# Mutations in a nanobody designed against a Devosia toxin

The target was a toxin from Devosia, or possibly one domain of it: MPPPRISPAAQQDIDEIYLYGVLTYGPKQADSYTNSLRGAVLLIAEHPFMGRERDEVRPPIRLWHHEAHHLFYDLIDGTVVVQRVLHHSADWTELF

The starting binder was a 112-residue nanobody: EVQLVESGGGLVQAGGSLRLSCVASGIDEDPGARAWYRQPPGNERDWVATISVLGMILADSVKGRFTVSRDNAKNTLYLQMNSLEPEDTATYYCWDAWFQIWGQGTLVTVSS

Co-folded model of the target and the binder:
């Protein structure tokens, strides 16, 4: 399997989560949470179909729940691409 | 393979300045958040600064004296340290938040 990729929008989402974590909980907790997000992305890369397929958007996107956030990803030319990482309460359908 | 290499450390008198560099290699995508930490002799590693595409944050102890920046074309993170004090003596480390990787460190010694 090709290694997973992070879209520019998802990178900004991850950066926002990290900066919020540093400011709110301190660097140690922010580092730990970011490591757990990376673990979830690697797990998705190993099992690309484990996330729920959501067809509210076209083409459909897959959603995986990780703690406080949802990872939204698809497969592009056999590669997992994480498209967004949003708080699980976010209204995401208007973002695609 | 992702690697971080720090440089720019050395001996400097109190009140002086140094600029540290951290060159990253093996990263093909847009860089994520990176940070500077420091480890004073005999102490734990302390956070100094974080930078991302969304902004930067400095620890209160260095605010107003240090600045952090990066050059994405060179995949290099910088720490500009001004008005150095003996308490700033430490090994300074670069950290990549996504890959969870440390550099080898560069020693800064501030003499009184």
């Amino acid at each position: 399997m090709p290694p997973p990729r992070i879209s520019p929008a998802a990178q900004q989402d991850i950066d926002e989560i990290y900066l919020y974590g540093v400011l709110t909980y301190g660097p140690k907790q922010a580092d730990s949470y970011t490591n757990s997000l990376r673990g979830a992305v690697l797990l998705i890369a190993e099992h690309p179909f484990m996330g729920r397929e959501r067809d509210e958007v076209r083409p459909p996107i897959r959603l995986w729940h990780h703690e406080a956030h949802h990872l939204f990803y698809d497969l592009i030319d056999g590669t997992v691409v994480v498209q967004r990482v949003l708080h699980h309460s976010a209204d995401w359908t208007e973002l695609f | 393979e992702v690697q971080l290499v720090e440089s720019g450390g050395g001996l400097v008198q109190a009140g002086g300045s140094l600029r540290l560099s951290c060159v990253a290699s093996g990263i093909d995508e847009d860089p994520g958040a990176r940070a500077w930490y420091r480890q004073p002799p005999g102490n734990e590693r302390d956070w100094v600064a974080t930078i991302s595409v969304l902004g930067m944050i400095l620890a209160d102890s260095v605010k107003g004296r240090f600045t952090v920046s990066r050059d994405n074309a060179k995949n290099t993170l910088y720490l500009q340290m001004n008005s150095l004090e003996p308490e700033d003596t430490a090994t300074y480390y670069c950290w990549d938040a996504w890959f969870q990787i440390w550099g080898q460190g560069t020693l800064v010694t501030v003499s009184s």

The site was mostly helical. One stretch of the target, Gln11 to Leu23, offered acidic Asp15 and Glu16 beside Tyr18 and a hydrophobic patch of Leu19, Val22 and Leu23. Another ran from Pro27 to Val41, and Arg5 and Ile6 lay in a loop. The starting binder met the first stretch mainly with CDR2 and the second mainly with CDR3, helped by framework residues Tyr37 and Trp47.

All structures and binding effects described here came from computer modelling, with none measured. Residues are numbered sequentially along each chain, without antibody-specific numbering. Every mutation was in the binder, and each design was built from and compared with the current lead, the best design up to that point.

Design 1. Together, p.Pro31Thr in CDR1 and p.Gly55Ser in CDR2 were predicted to be deleterious. Threonine sat more closely against target Gln11 than proline had, while serine, like glycine, only grazed target Leu19. Binder Leu54 lost target Glu16, but other CDR2 residues gained target Leu19, so the contacts gave no clear explanation. The starting design remained the lead.

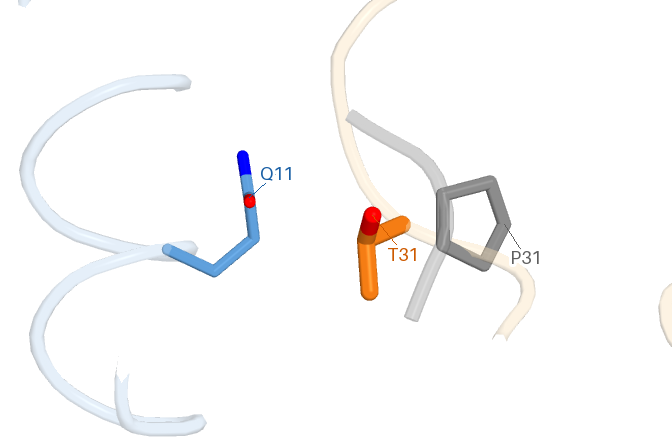
The p.Pro31Thr mutation beside target Gln11, with the old side chain in gray, the new one in orange and target residues in blue. Dashes in these pictures mark polar contacts in a single prediction; the text goes by what most predictions agree on, which may be fewer bonds.

Design 2. On its own, p.Ala33Gly in CDR1 was predicted to be beneficial. Alanine had rested against target Tyr18, whereas glycine only brushed it and target Asp15. New contacts appeared elsewhere, joining binder Glu29, Ser52 and Ala97 to target Gln11, Leu19 and Thr34, respectively. Removing a methyl group may have let the surrounding loops settle closer. This became the current lead.

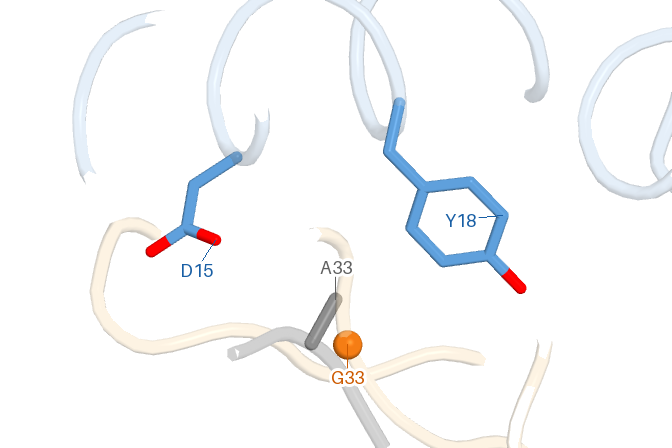
The p.Ala33Gly mutation with target Asp15 and Tyr18.

Design 3. The CDR1 pair p.Glu29Ile and p.Gly32Tyr was predicted to be strongly damaging. Glutamate had formed a salt bridge with target Arg5 and a hydrogen bond to the backbone of target Ile6, and isoleucine could make neither. Tyrosine reached target Ile6, Gln11 and Ile14, while binder Pro31 lost both of those isoleucines. Lost polar bonds and crowding were each plausible causes.

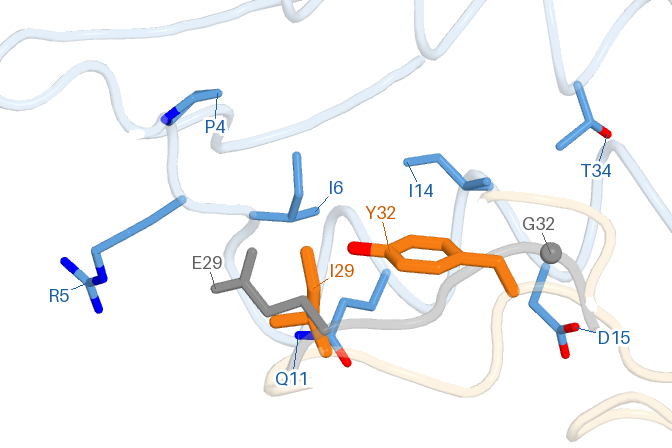
The p.Glu29Ile and p.Gly32Tyr mutations near target Arg5, Ile6, Gln11 and Ile14.

Design 4. Combining p.Leu54Val in CDR2 with p.Ala97Pro in CDR3 was predicted to be advantageous. Valine kept leucine's contacts with target Asp15 and Glu16 and added Gln12. Proline lay against target Tyr18, Asp31 and Thr34, as alanine had, and the adjacent binder Trp98 gained a backbone hydrogen bond to target Asn35. Proline may have steadied the loop, though either mutation could have supplied the benefit. Both were carried forward.

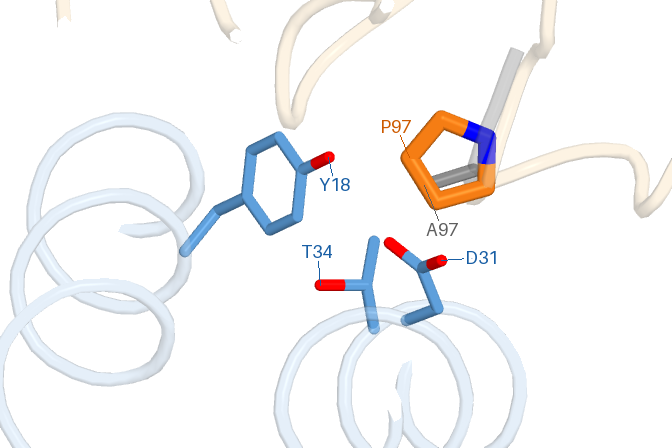
The p.Ala97Pro mutation among target Tyr18, Asp31 and Thr34.

Design 5. With p.Ile57Asp in CDR2 and p.Phe99Lys in CDR3, the predicted effect was severely deleterious. Isoleucine had covered target Leu19, Val22 and Leu23, but aspartate reached only Leu23. Lysine brought a positive charge close to target Arg38, where phenylalanine had nestled. Binder Glu29 also lost its bonds to the target loop. Both new charges looked ill suited to their surroundings.

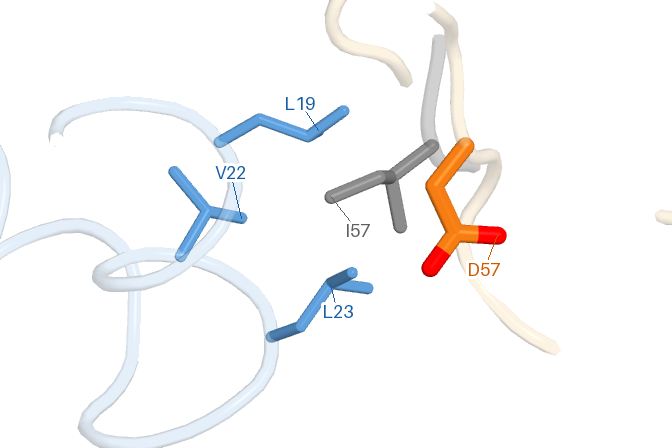
The p.Ile57Asp mutation facing target Leu19, Val22 and Leu23.

Design 6. Introducing p.Glu29Leu and p.Gly55Ala was predicted to be highly damaging. Leucine touched target Ile6 but gave up the backbone hydrogen bond there and the salt bridge to target Arg5. Alanine remained marginal to target Leu19. As in design 3, a hydrophobic residue at position 29 accompanied a large setback, suggesting that this spot preferred a polar partner.

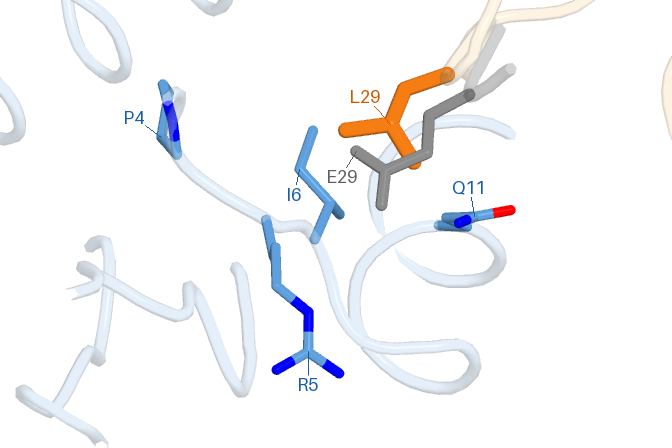
The p.Glu29Leu mutation near target Arg5, Ile6 and Gln11.

Design 7. The mutations p.Gly32Ser in CDR1 and p.Ser52Gly in CDR2 were predicted to be tolerated, with no clear change. Position 32 lost its backbone hydrogen bond to target Asp15, and position 52 drew away from the same residue. However, the backbone of binder Gly33 now bonded to that aspartate, perhaps compensating. The current lead was kept.

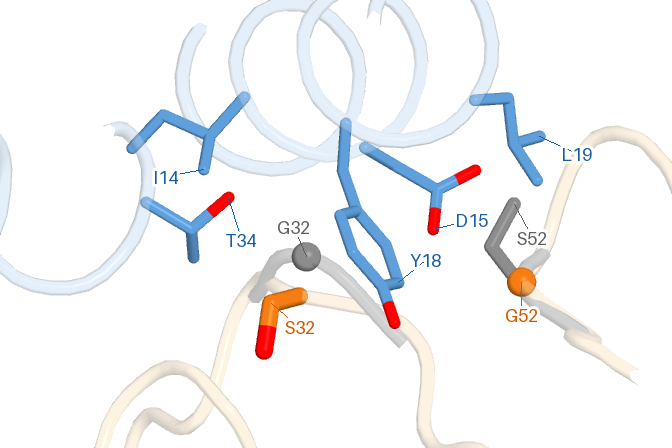
The p.Gly32Ser and p.Ser52Gly mutations around target Asp15, Leu19 and Thr34.

Design 8. Within CDR2, p.Ser52Gln plus p.Ile57Leu was predicted to be strongly deleterious. Leucine covered the same hydrophobic patch as isoleucine. Glutamine extended beyond serine's partner, target Asp15, to Tyr18, and binder Trp98 lost its backbone hydrogen bond to target Asn35. The longer side chain at position 52 was the likelier culprit, possibly because it shifted the binder on the helix.

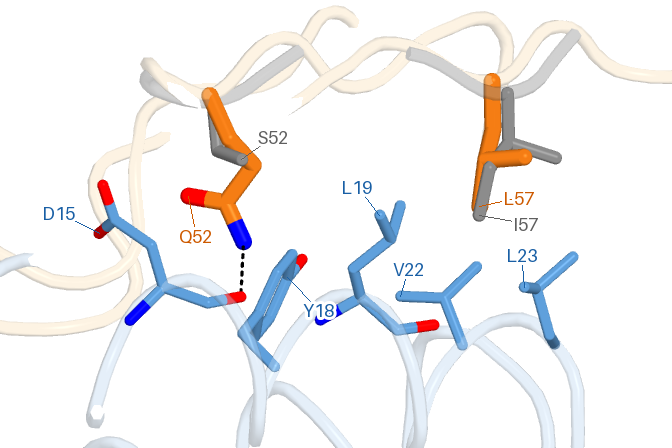
The p.Ser52Gln and p.Ile57Leu mutations along target Asp15, Tyr18, Leu19, Val22 and Leu23.

Design 9. Replacing two prolines, through p.Pro31Ser and p.Pro97Thr, was predicted to be very damaging. Binder Pro31 had fitted against target Ile6, Gln11 and Ile14, whereas serine merely skimmed Gln11. Threonine kept target Tyr18 and hydrogen-bonded to target Asp31 but lost Thr34. The salt bridge from binder Glu29 and the backbone bond from binder Trp98 also disappeared, consistent with the prolines having held their neighbours in place.

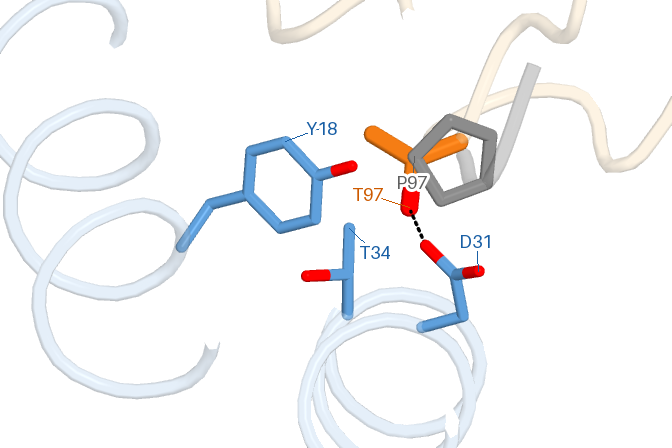
The p.Pro97Thr mutation with target Tyr18, Asp31 and Thr34.

Design 10. Pairing p.Ile57Leu with p.Gln100Lys in CDR3 was predicted to be beneficial. Leucine again preserved the hydrophobic contacts. Lysine stayed against target Asn35 but lacked glutamine's hydrogen bond to the backbone of target Asp31. Binder Gly33 gained a backbone bond to target Asp15 and binder Trp98 reached target Val41, while binder Glu29 kept only its salt bridge. Neither mutation could be credited alone, though the result cast further suspicion on Gln52 in design 8. Both entered the current lead.

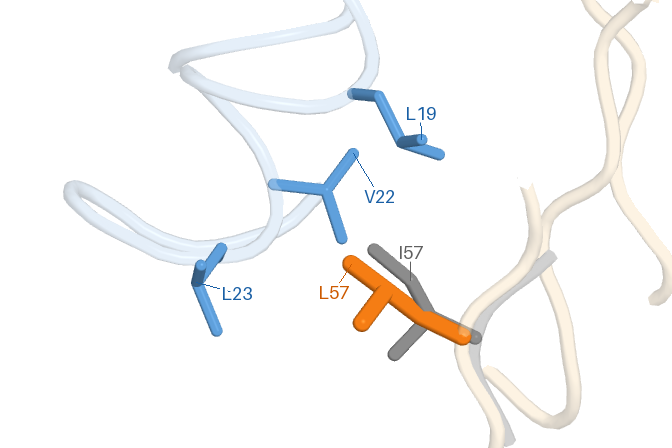
The p.Ile57Leu mutation against target Leu19, Val22 and Leu23.

Design 11. The combination of p.Arg34Tyr in CDR1 and p.Leu57Pro was predicted to be severely damaging. Arginine had been only loosely near target Tyr18, while leucine had covered the hydrophobic patch. The variant could not be placed reliably on the target, so its contacts were unknown. Proline might have distorted CDR2, or tyrosine might have disturbed the binder's fold.

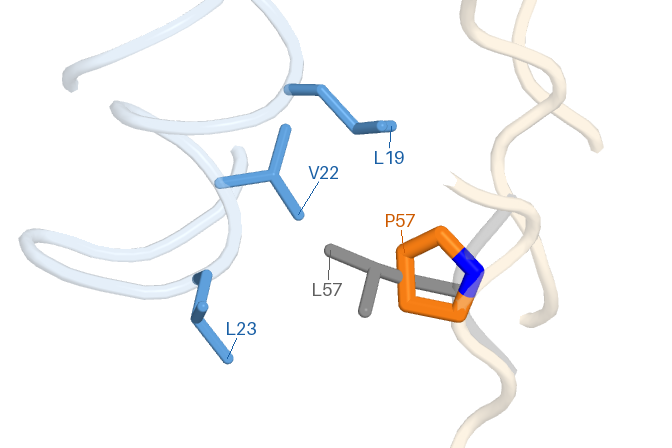
The p.Leu57Pro mutation near target Leu19, Val22 and Leu23, with the variant laid onto the earlier design's pose.

Design 12. For p.Glu29Gln with p.Leu57Lys, the predicted effect was deleterious. Glutamine lost the salt bridge to target Arg5 but hydrogen-bonded to the backbone of target Ile6, and binder Asp28 took over the charge pairing. Lysine retained target Val22 and Leu23 but lost Leu19. Such compensation may explain why the setback was milder than with hydrophobic residues at position 29, although the accompanying mutations differed.

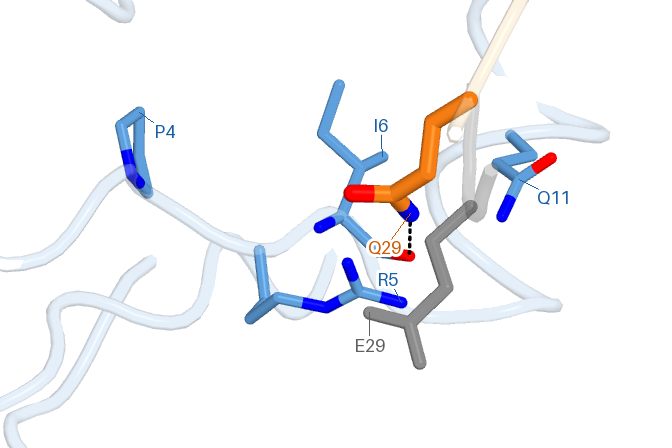
The p.Glu29Gln mutation beside target Arg5 and Ile6.

Design 13. Together, p.Gly32Pro and p.Ser52Phe were predicted to be highly deleterious. Proline touched target Ile14 but, lacking a backbone NH, could not repeat glycine's hydrogen bond to target Asp15. Phenylalanine spread across target Asp15, Tyr18 and Leu19, while binder Val54 lost target Gln12 and Asp15. The added bulk seemed to displace existing contacts.

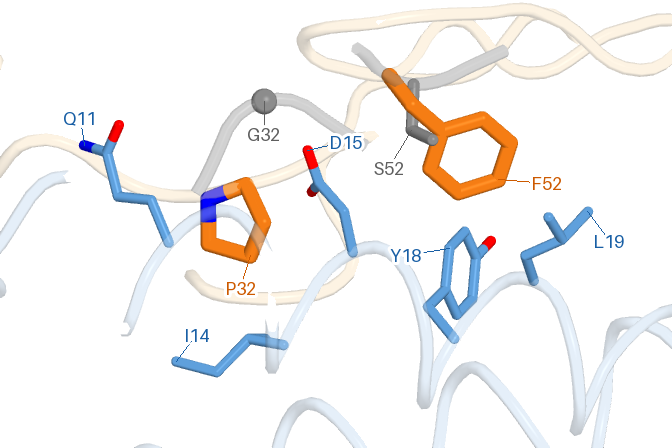
The p.Gly32Pro and p.Ser52Phe mutations near target Ile14, Asp15, Tyr18 and Leu19.

Design 14. In CDR3, p.Trp98Arg with p.Phe99Lys was predicted to be strongly damaging. Tryptophan had filled a largely hydrophobic space among target Ile6, Ile14, Thr34, Leu37, Arg38 and Val41, and phenylalanine had leaned on Arg38. No dependable complex emerged. Exchanging aromatic rings for positive charges beside a target arginine probably combined lost burial with repulsion.

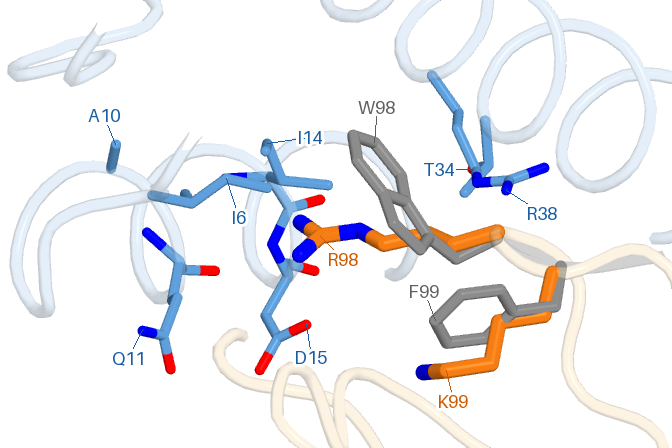
The p.Trp98Arg and p.Phe99Lys mutations near target Ile6, Ile14, Thr34 and Arg38, with the variant laid onto the earlier design's pose.

Design 15. The pair p.Gly33Ser and p.Ser52Asp was predicted to be severely deleterious. Both original residues had met target Asp15, glycine through a backbone hydrogen bond. The variant's placement was too uncertain to read contacts from. Aspartate would probably have repelled that target carboxylate, and serine restored bulk where removing alanine's methyl group had helped.

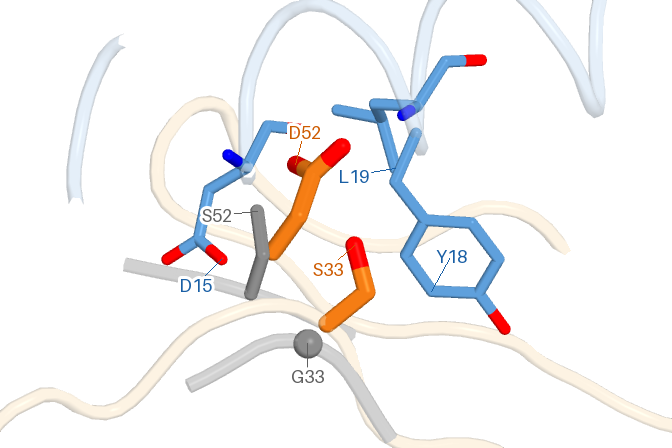
The p.Gly33Ser and p.Ser52Asp mutations by target Asp15, Tyr18 and Leu19, with the variant laid onto the earlier design's pose.

Design 16. The single mutation p.Pro31His was predicted to be damaging. Histidine gave up proline's contact with target Ile14 and only grazed target Gln11 and Asp15. Binder Glu29 lost its salt bridge and binder Gly32 its backbone hydrogen bond, despite some gains in CDR2. This isolated the value of proline, which probably helped to shape CDR1.

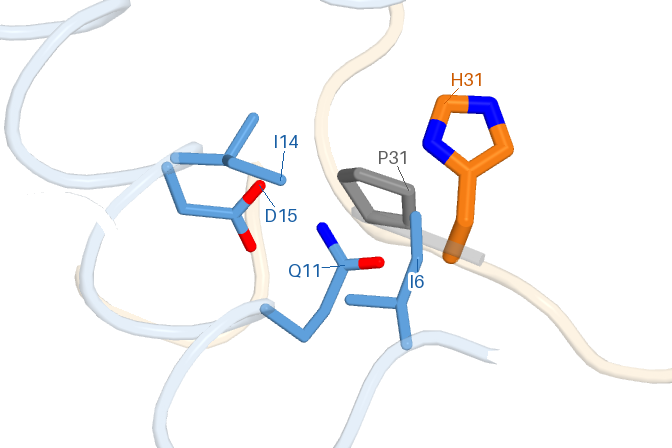
The p.Pro31His mutation among target Gln11, Ile14 and Asp15.

Design 17. Combining p.Leu57Arg and p.Trp98Leu was predicted to be highly damaging. Arginine lost target Val22. Leucine at position 98 kept target Thr34, Arg38 and the backbone bond to Asn35, but no longer reached target Ile6, Ile14, Leu37 or Val41. Several CDR1 contacts vanished too. Although hydrophobic, leucine appeared too small for the space tryptophan had filled.

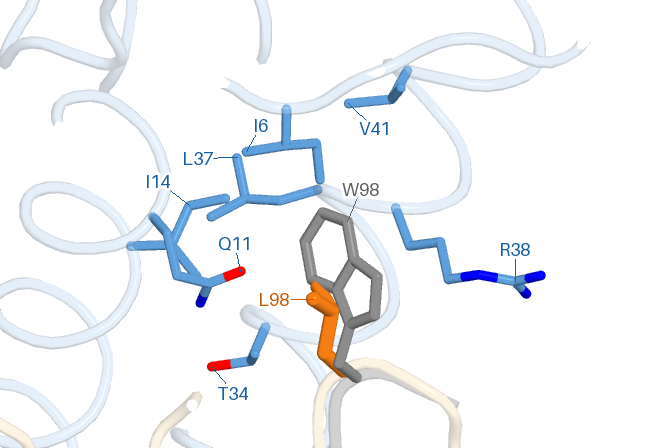
The p.Trp98Leu mutation facing target Ile6, Ile14, Thr34, Leu37, Arg38 and Val41.

Design 18. With p.Val54Ile and p.Leu57Arg, the predicted effect was deleterious. Isoleucine kept target Glu16 but traded Gln12 and Asp15 for Leu19. Arginine retained only Leu23 of the target's hydrophobic patch, and renewed loop contacts from binder Glu29 evidently did not make up for these losses. Since design 17 shared Arg57 and fared much worse than its parent, losing Trp98 had probably added substantially to the damage there.

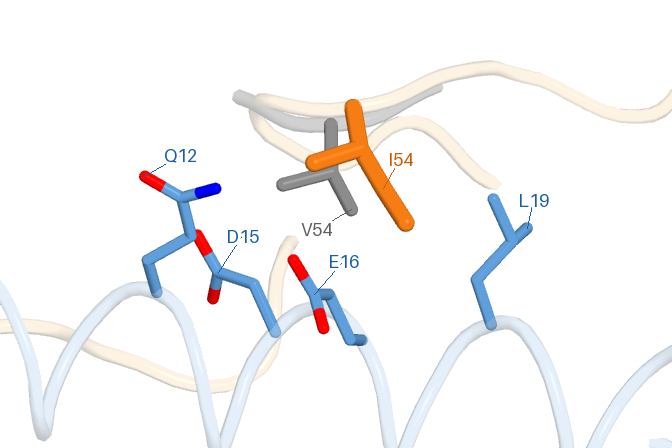
The p.Val54Ile mutation with target Gln12, Asp15, Glu16 and Leu19.

Design 19. Introducing p.Asp30Thr in CDR1 and p.Lys100Tyr was predicted to be damaging. Position 30 stayed peripheral, brushing target Asp15 instead of Gln11. Tyrosine kept lysine's contact with target Asn35 and added target Asp31. The backbone bond to target Asp15 from binder Gly33 was lost while one from binder Val53 appeared, so the contacts did not clearly account for the result.

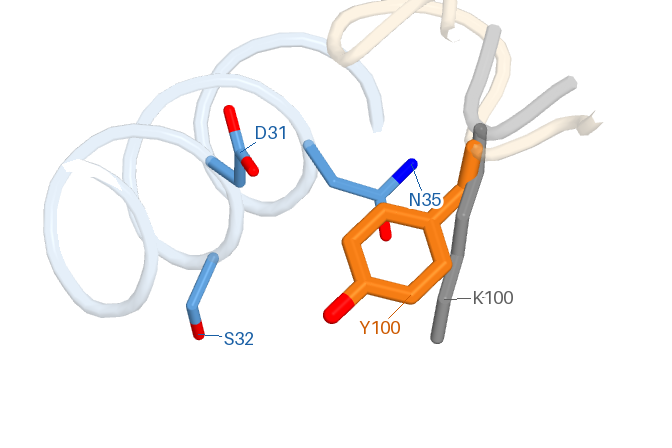
The p.Lys100Tyr mutation near target Asp31, Ser32 and Asn35.

The best design overall was design 10, which carried p.Ala33Gly, p.Leu54Val, p.Ile57Leu, p.Ala97Pro and p.Gln100Lys. It was predicted to be strongly advantageous relative to the start, and its interface was modelled with confidence.

Its sequence was: EVQLVESGGGLVQAGGSLRLSCVASGIDEDPGGRAWYRQPPGNERDWVATISVVGMLLADSVKGRFTVSRDNAKNTLYLQMNSLEPEDTATYYCWDPWFKIWGQGTLVTVSS

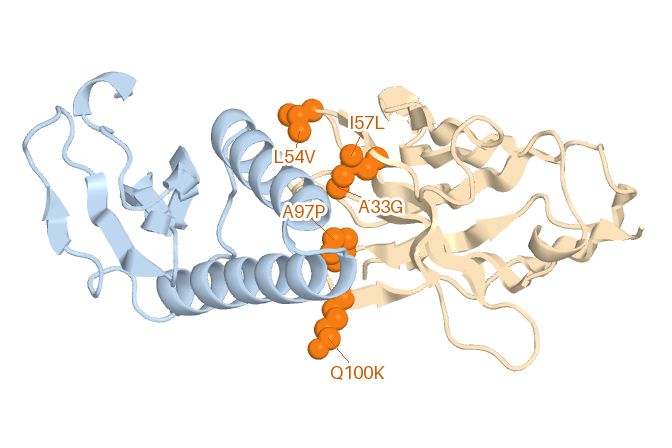
The whole final complex, with the target in pale blue, the binder in pale orange and side chains that differ from the start as orange spheres.

Against this target, the predictions favored two hydrophobic anchors in the binder: a large aromatic residue, Trp98, between target Ile14, Leu37 and Val41, and leucine or isoleucine at position 57 over target Leu19, Val22 and Leu23. Around target Asp15 they favored small binder residues, with glycine at 33, glycine or serine at 32 and 52, and valine at 54, leaving room for backbone hydrogen bonds. They also favored binder prolines at 31 and 97, glutamate at 29 opposite target Arg5, phenylalanine at 99 against target Arg38, and lysine at 100 by target Asn35. Binder Tyr37 and Trp95, hydrogen-bonded to target Asp31, and binder Trp47 and Thr50, against target Val22 and Tyr18, also supported the interface but were never varied.

Most of these preferences were inferred from paired mutations, with only Gly33 and Pro31 tested singly. Within that limit, the predictions favored avoiding charge on the hydrophobic patch, positive charge beside target Arg38, bulk or negative charge beside target Asp15, a hydrophobic residue at binder position 29, and any shrinking of the tryptophan anchor.